# Nanobody design review: a DUF4286 family protein

The target is a DUF4286 family protein from Bacteroidota.

Target sequence: MPVVYNVTIIIDHSVHDEWVDWMKNEHIPEVMATGKFTSWKMLRIIEDHNPDGLTYAIQYQAPDMEAYLTYQNECAPALQQDAQNKFGGLFGAFRTCMEVIEESHSS

Starting nanobody (VHH), numbered sequentially along the chain: EVQLQASGGGLVQAGGSLRLSCAASRSLFRAKENGWYRQAPGKQRELVASITSDGIIKYPDSVKGRFAISRDNAENTVYLQMNSLKPEDTAVYYCNTITDRGFEFWGQGTQVTVSS

Co-folded model of the target and the binder:
């Protein structure tokens, strides 16, 4: 059963462009390089206006719960520390793991 | 602005005292929980103090009786008073805030070095 690891980030306005570039070009690639996820999606929340910061969701799909748990136990601490080292004090995170019940795409 | 800033670290001799400050932007002050954590080189980050919005305080045994967490609503600031410091307390100290919606914010660390 595929799972989606969702990371919702509130990022301070002062570092937004730098953080987006770092996420796309460095951090997300490093998460994918662990081999625990098969795909990713980076989403900006467009109707949740928070004047104090900007909200993004990054979703990683894992093939099963075992891959996700291995990522959490073996890889996540170092990768979260990288974000802390570069952007600590300037973002907040909310993390969830979700089971994919069903999906489709319109054509 | 969603900033969280830890400060007050430095070099201190064993037996000394130090007070750390964690200044929160206004949007973060309505926290469900505030905490102080530390990380020594090559070790995992560990909790050293937490305080909930209703005033429940927790300390691990390693610092109990020596460290005190407090909150100042007028200053939007959370403090860690560290007394009777030991070389083993040498670490980077981080504050965090958990909002009532579950968002976790971490401050940048402040270095505390306790010389023997």
């Amino acid at each position: 059963m595929p799972v989606v690891y969702n990371v919702t980030i509130i990022i301070d306005h002062s570092v937004h462009d730098e953080w987006v570039d770092w996420m796309k070009n460095e951090h997300i690639p490093e998460v994918m390089a662990t081999g625990k996820f098969t795909s990713w999606k980076m989403l900006r929340i467009i109707e949740d206006h928070n004047p104090d910061g900007l909200t993004y969701a990054i979703q990683y799909q894992a093939p099963d719960m075992e891959a996700y748990l291995t990522y959490q136990n073996e890889c996540a601490p170092a990768l979260q520390q990288d974000a802390q080292n570069k952007f600590g004090g300037l973002f907040g995170a909310f993390r969830t793991c979700m089971e994919v019940i069903e999906e489709s795409h319109s054509s | 602005e969603v900033q969280l800033q830890a400060s007050g670290g430095g070099l201190v001799q064993a037996g000394g005292s130090l007070r750390l400050s964690c200044a929160a932007s206004r949007s973060l002050f309505r926290a469900k929980e505030n905490g102080w954590y530390r990380q020594a080189p090559g070790k995992q980050r560990e909790l050293v103090a937490s305080i909930t919005s209703d005033g429940i305080i927790k300390y691990p045994d390693s610092v109990k009786g020596r460290f005190a967490i407090s909150r100042d609503n007028a200053e939007n600031t959370v403090y860690l008073q560290m007394n009777s410091l030991k070389p083993e307390d040498t670490a980077v100290y981080y504050c965090n805030t958990i909002t009532d919606r579950g968002f976790e914010f971490w401050g940048q660390g402040t270095q505390v070095t306790v010389s023997s």

All structures here are computed rather than measured, and so is every verdict on whether a change strengthens, weakens or maintains binding.

## CDR3 and the target's strands

Round 1 makes two replacements in the nanobody's CDR3, Arg101Glu and Phe103Glu. Arg101 has no lasting contact with the target, while Phe103 rests on the target's strand residues Thr8, Ile10, Ala93 and Phe94. Predicted affinity decreases sharply, and the variant cannot be placed on the target with confidence. A carboxylate on this largely nonpolar patch would shed water without gaining a charged partner, which makes Glu103 the likelier cause.

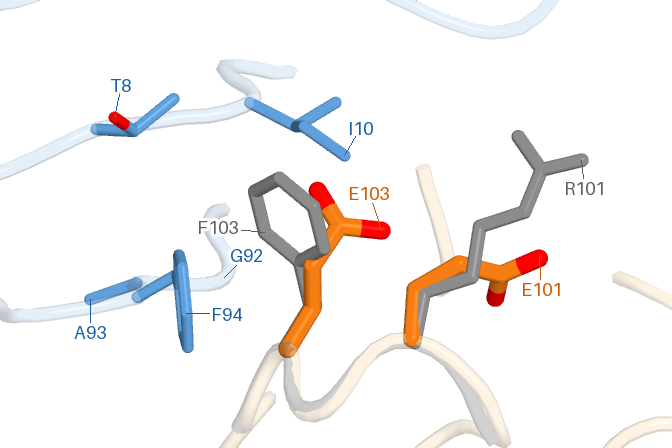
Phe103Glu and Arg101Glu, laid onto the earlier pose near target Thr8, Ile10, Ala93 and Phe94, with old side chains in gray, new ones in orange and target residues in blue. In every panel, a dashed line is a polar contact in that particular model; the text counts only contacts that most of the models share.

Round 2 pairs Phe103Tyr with Phe105Leu. Binder Phe105 lies against target Ile10, Phe91 and Gly92, so both original rings share Ile10. The result is a large decrease in predicted affinity, with no reliable pose. Leucine may cover too little surface, or tyrosine's hydroxyl may fit poorly.

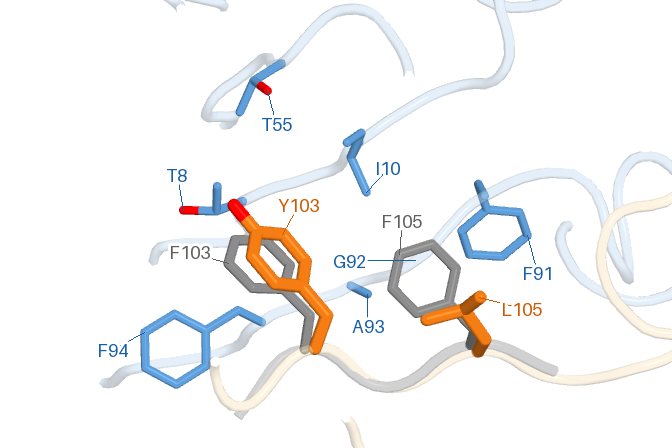
Phe103Tyr and Phe105Leu beside target Thr8, Ile10 and Phe91 to Phe94.

Round 3 tries Gly102Tyr and Phe105Asp. Binder Gly102 only grazes target Ala93 and Phe94, and Phe105 covers the neighboring patch at Ile10 and Phe91. Predicted affinity decreases steeply, and the binding geometry becomes uncertain. Aspartate is short and charged, so it is probably a poor substitute for a ring among nonpolar side chains.

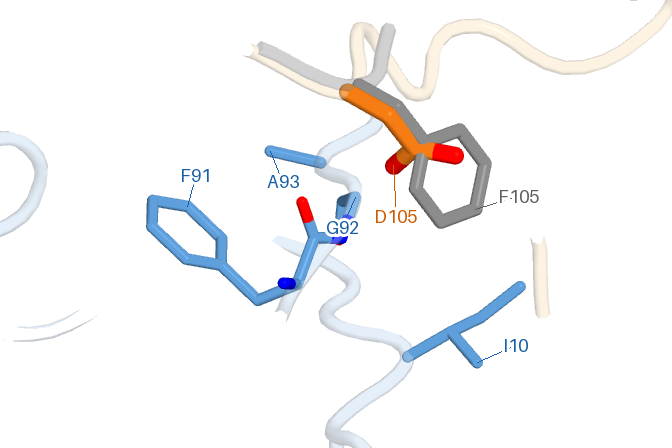
Phe105Asp, laid onto the earlier pose near target Ile10, Phe91, Gly92 and Ala93.

Round 4 combines Ser27Arg in CDR1 with Phe103Ile. Binder Ser27 touches the target's loop residue Asp52, and Phe103 spans the strand patch. Again predicted affinity decreases greatly, and no dependable complex emerges. Arginine could in principle pair with Asp52, but any such benefit is outweighed. Isoleucine, although hydrophobic, branches near the backbone and may not reproduce the ring's flat face.

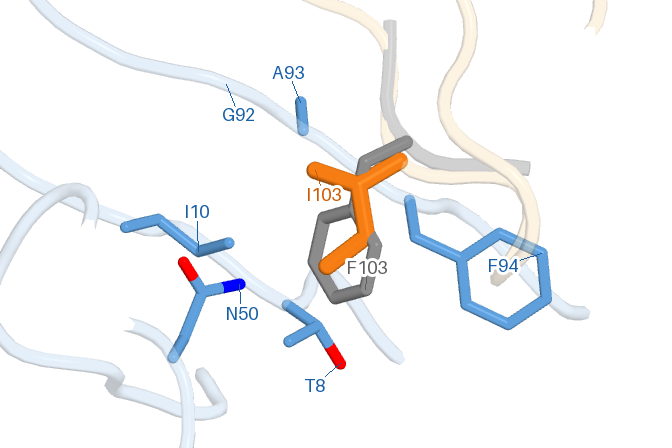
Phe103Ile with target Thr8, Ile10, Ala93 and Phe94.

Round 5 introduces Phe103Leu and Glu104Arg. Next to the ring contacts of Phe103, binder Glu104 forms a backbone-to-backbone hydrogen bond with target Ala93. A large decrease in predicted affinity follows, without a trustworthy pose. Arginine can make the same backbone bond, so suspicion falls on the smaller leucine, although the charge reversal could also matter.

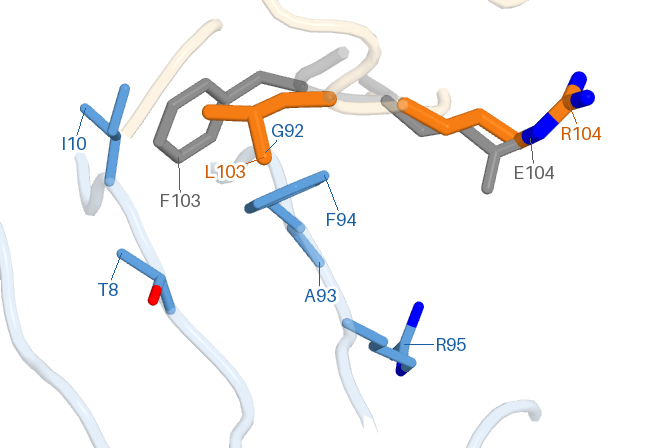
Phe103Leu and Glu104Arg, laid onto the earlier pose near target Ile10, Ala93, Phe94 and Arg95.

Round 6 tests Phe103Tyr with Phe105Ser, changing both rings that flank target Ile10. Predicted affinity decreases by a wide margin, and the nanobody has no convincing placement. Serine would leave much of the Ile10 and Phe91 surface uncovered. As in round 2, the accompanying replacement at 105 prevents a verdict on Tyr103 itself.

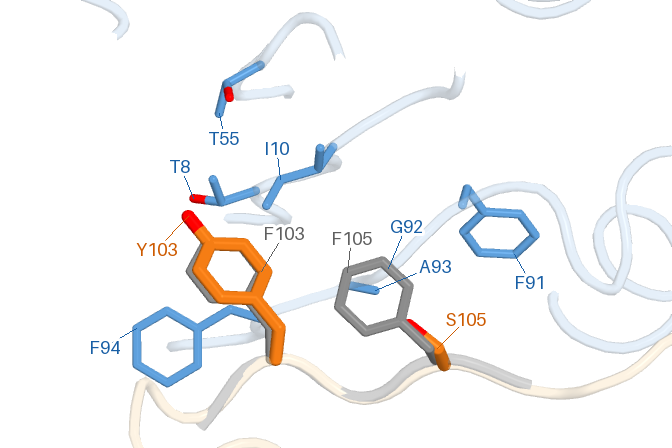
Phe103Tyr and Phe105Ser next to target Thr8, Ile10, Phe91 and Phe94.

## CDR3 around target Ala93 and Phe94

Round 7 makes Arg101Tyr and Gly102Ser, where the arginine has no steady partner and the glycine brushes target Ala93 and Phe94. Predicted affinity decreases, though less than in the earlier rounds. Ser102 settles against Phe94, and Tyr101 finds no regular contact. Elsewhere, binder Gln3 loses its hydrogen bond to target Asp12, and binder Glu1 sits close to that same negative charge. These less favorable contacts at the nanobody's N-terminus may outweigh the added packing.

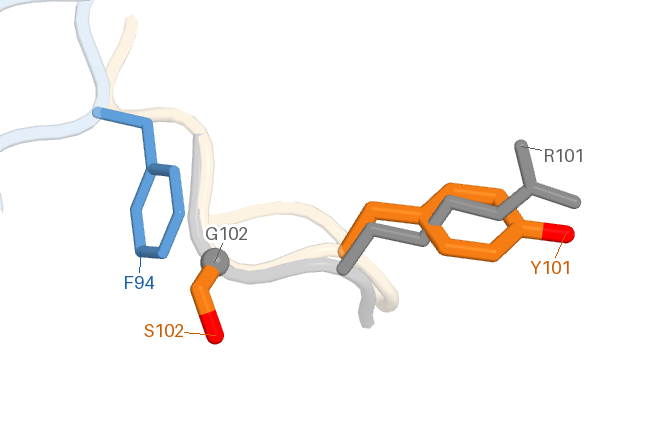
Gly102Ser and Arg101Tyr near target Phe94.

Round 8 applies Gly102Ile and Phe105Thr. The glycine is at the rim of the interface, and the phenylalanine sits on target Ile10, Phe91 and Gly92. Predicted affinity decreases heavily, leaving the pose unresolved. Threonine probably offers too little nonpolar surface, and a branched residue at 102 may also constrain the loop.

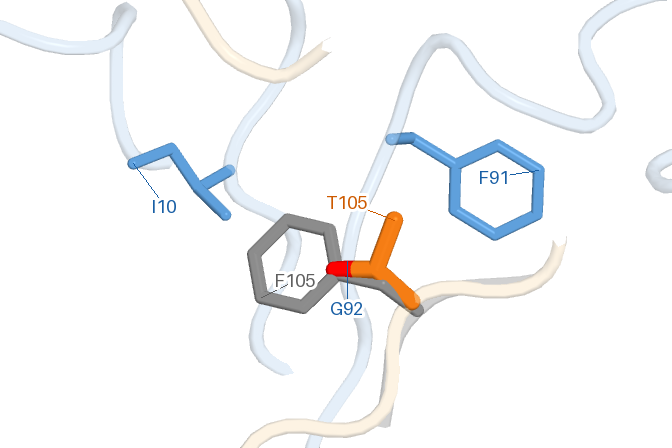
Phe105Thr with target Ile10, Phe91 and Gly92.

Round 9 brings Glu104Gly together with Phe105Asn, altering the residue that bonds to the backbone of target Ala93 and the ring beside Phe91. The decrease in predicted affinity is large, and no pose is well supported. Glycine may loosen the backbone pairing, while asparagine puts a polar amide against nonpolar surface.

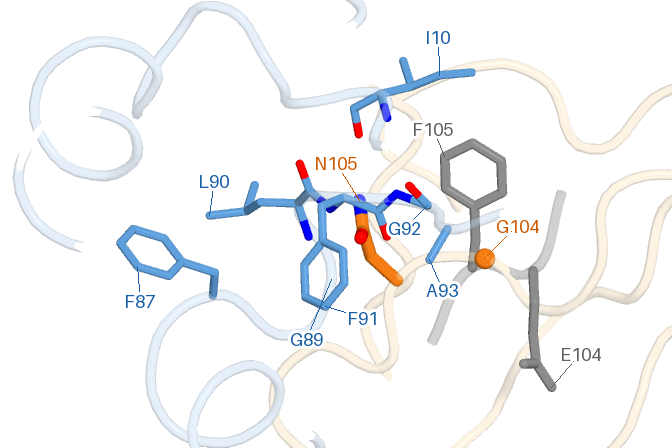
Phe105Asn and Glu104Gly, laid onto the earlier pose near target Ile10 and Gly89 to Ala93.

Round 10 uses Phe103Met and Glu104Leu, at the ring covering target Thr8, Ile10, Ala93 and Phe94 and at the backbone link to Ala93. Predicted affinity decreases, but not drastically. Met103 keeps Ile10, Ala93 and Phe94, adds Gly92 and loses Thr8. Leu104 retains the backbone bond, which therefore does not require glutamate. Flexible methionine seems able to follow the surface while only partly standing in for the ring.

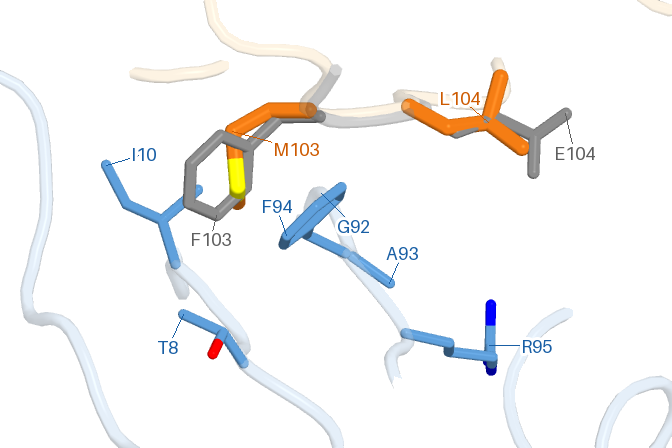
Phe103Met and Glu104Leu beside target Thr8, Ile10 and Gly92 to Arg95.

Round 11 installs Gly102Glu and Phe103Arg, both at residues that touch target Ala93 and Phe94. Predicted affinity decreases severely, with no credible docking position. Together with round 1, this suggests that the patch under binder position 103 accepts neither sign of charge, though neither round isolates that position.

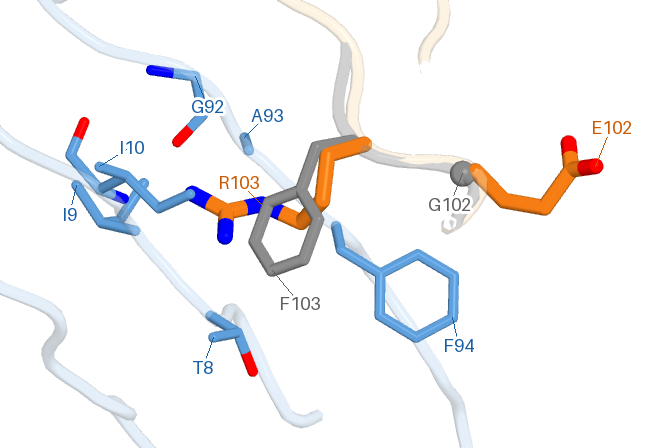
Phe103Arg and Gly102Glu, laid onto the earlier pose near target Thr8, Ile10, Ala93 and Phe94.

## The strand patch and the Asp52 loop

Round 12 makes Gly102Lys and Phe105Trp. The glycine lightly touches target Ala93 and Phe94, and the phenylalanine contacts Ile10, Phe91 and Gly92. Predicted affinity increases, making this the best design so far. Lys102 leans on Phe94, while Trp105 keeps the old ring's partners and extends to target Asp52 and Leu90. Binder Val2 gains packing against target Gly89 and Leu90, as binder Gln3 loses its own contact with Leu90. Binder Ser27 now hydrogen-bonds to Asp52. The broader indole plausibly fills the space between the strands and adjoining loops, although Lys102 may contribute.

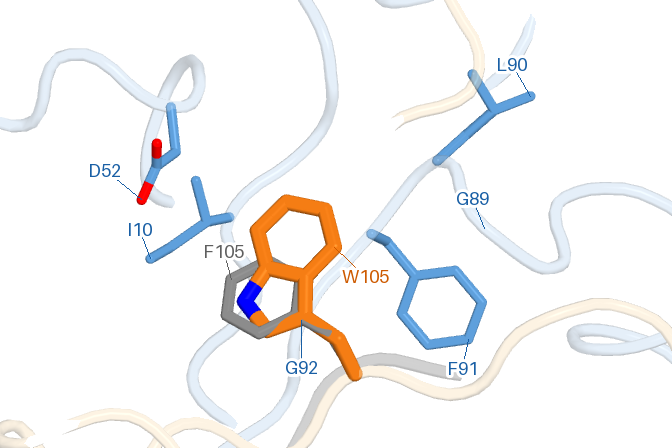
Phe105Trp with target Ile10, Asp52, Leu90, Phe91 and Gly92.

Round 13 starts from that design with Arg101Lys and Lys102Gly. Here Arg101 just reaches target Asn50, and Lys102 rests on Phe94. Predicted affinity increases again, so the best design so far now carries Lys101, Gly102 and Trp105. Lys101 has no persistent contact, and Gly102 returns to skimming Ala93 and Phe94. The contacts do not explain the gain. Lys102 is evidently dispensable, however, which points toward tryptophan as the useful replacement in round 12.

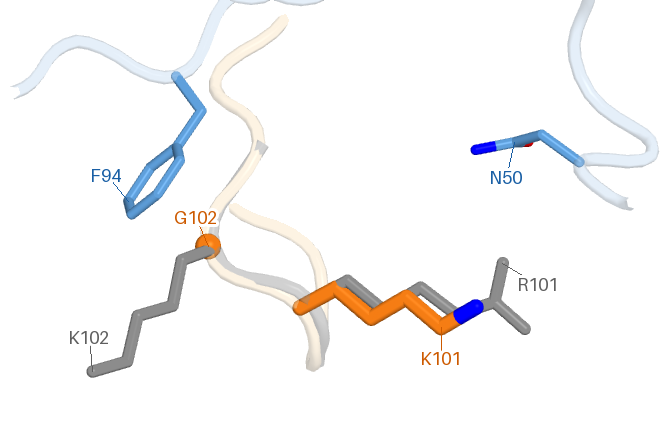
Lys102Gly and Arg101Lys near target Asn50 and Phe94.

Round 14 tries Phe103Met and Trp105Tyr. Phe103 covers its usual strand patch, and Trp105 stretches from target Ile10, Phe91 and Gly92 to Asp52 and Leu90. Against the best design so far, predicted affinity decreases sharply. Met103 again trades Thr8 for Gly92. Tyr105 keeps Phe91 and Gly92 and hydrogen-bonds to Asp52, but gives up Ile10 and Leu90. Binder Gln3 regains target Leu90 yet loses its bond to Asp12, and binder Val2 leaves target Gly89. The new polar contact apparently cannot repay these losses.

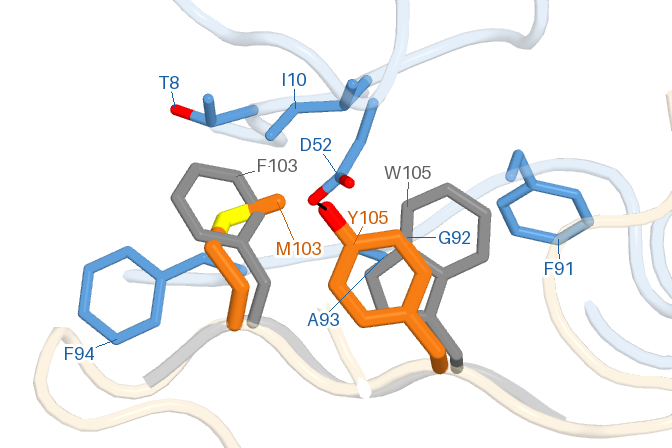
Trp105Tyr and Phe103Met beside target Thr8, Ile10, Asp52, Phe91 and Phe94.

Round 15 combines Ser27Met with Trp105Tyr. Both original residues touch target Asp52, the serine through a hydrogen bond and the tryptophan through packing. There is a large decrease in predicted affinity. Met27 has no stable partner, and Tyr105 holds only Phe91 and Gly92. The binder's N-terminus also loses contacts: Glu1 with target Ser14, Val2 with Gly89, and Gln3 with the Asp52 backbone. Both Tyr105 variants lose the ring's contact with Ile10 and Leu90, suggesting that tyrosine fills this site poorly, though the missing serine hydroxyl may add to the cost.

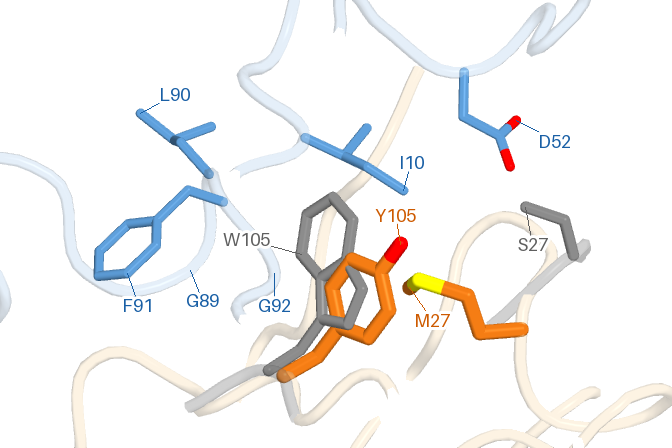
Trp105Tyr and Ser27Met near target Ile10, Asp52, Leu90 and Phe91.

## CDR1 and CDR2

Round 16 adds Asn34His in CDR1 and Asp54Gly in CDR2 to the round 13 design. Neither original residue makes a sustained contact with the target. Predicted affinity increases, and both replacements are kept. His34 and Gly54 also stay clear of the target, but binder Gln108 gains a hydrogen bond to the backbone of target Gln84. The effect is presumably indirect, perhaps through loop shape or removal of a negative charge, and cannot be assigned to either replacement.

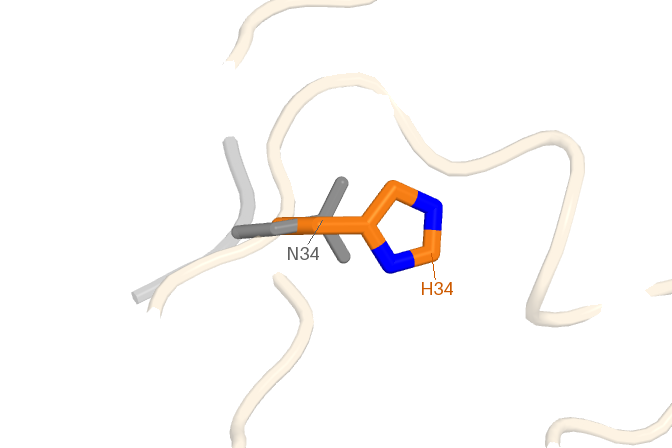
Asn34His, with no target residue close enough to be drawn.

## The interface as a whole

The round 16 design is the best overall, with a confidently modelled interface and much higher predicted affinity than the start. It carries Asn34His, Asp54Gly, Arg101Lys and Phe105Trp.

Final sequence: EVQLQASGGGLVQAGGSLRLSCAASRSLFRAKEHGWYRQAPGKQRELVASITSGGIIKYPDSVKGRFAISRDNAENTVYLQMNSLKPEDTAVYYCNTITDKGFEWWGQGTQVTVSS

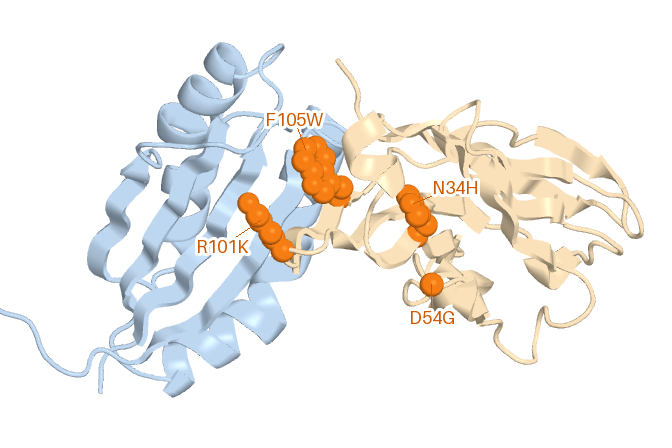
The whole final complex, with the target in pale blue, the binder in pale orange and side chains that differ from the start as orange spheres.

The predictions favor two large nonpolar rings around target Ile10: phenylalanine at binder position 103, covering Thr8, Ala93 and Phe94, and tryptophan at 105, reaching Asp52, Leu90, Phe91 and Gly92. Between them, binder residue 104 pairs with the backbone of target Ala93. Glycine suffices at 102, and a small hydrogen-bonding serine at 27 suits target Asp52.

The framework carries much of the remaining modelled interface. Binder Glu1 and Gln3 bond to target Asp12, Val2 lies against Gly89 and Leu90, and Gln3, Leu4 and Trp106 pair with the Gly89 backbone. Binder Gly107 and Gln108 hold the target helix at Gln84 and Asn85. None of these residues was varied, so their side-chain preferences are untested.

The predictions argue against charged, small polar or aliphatic residues at 103 and 105, against tyrosine at 105, and against changes that disturb the N-terminal hydrogen bonds. Because every round changes two residues, these preferences rest on patterns across variants.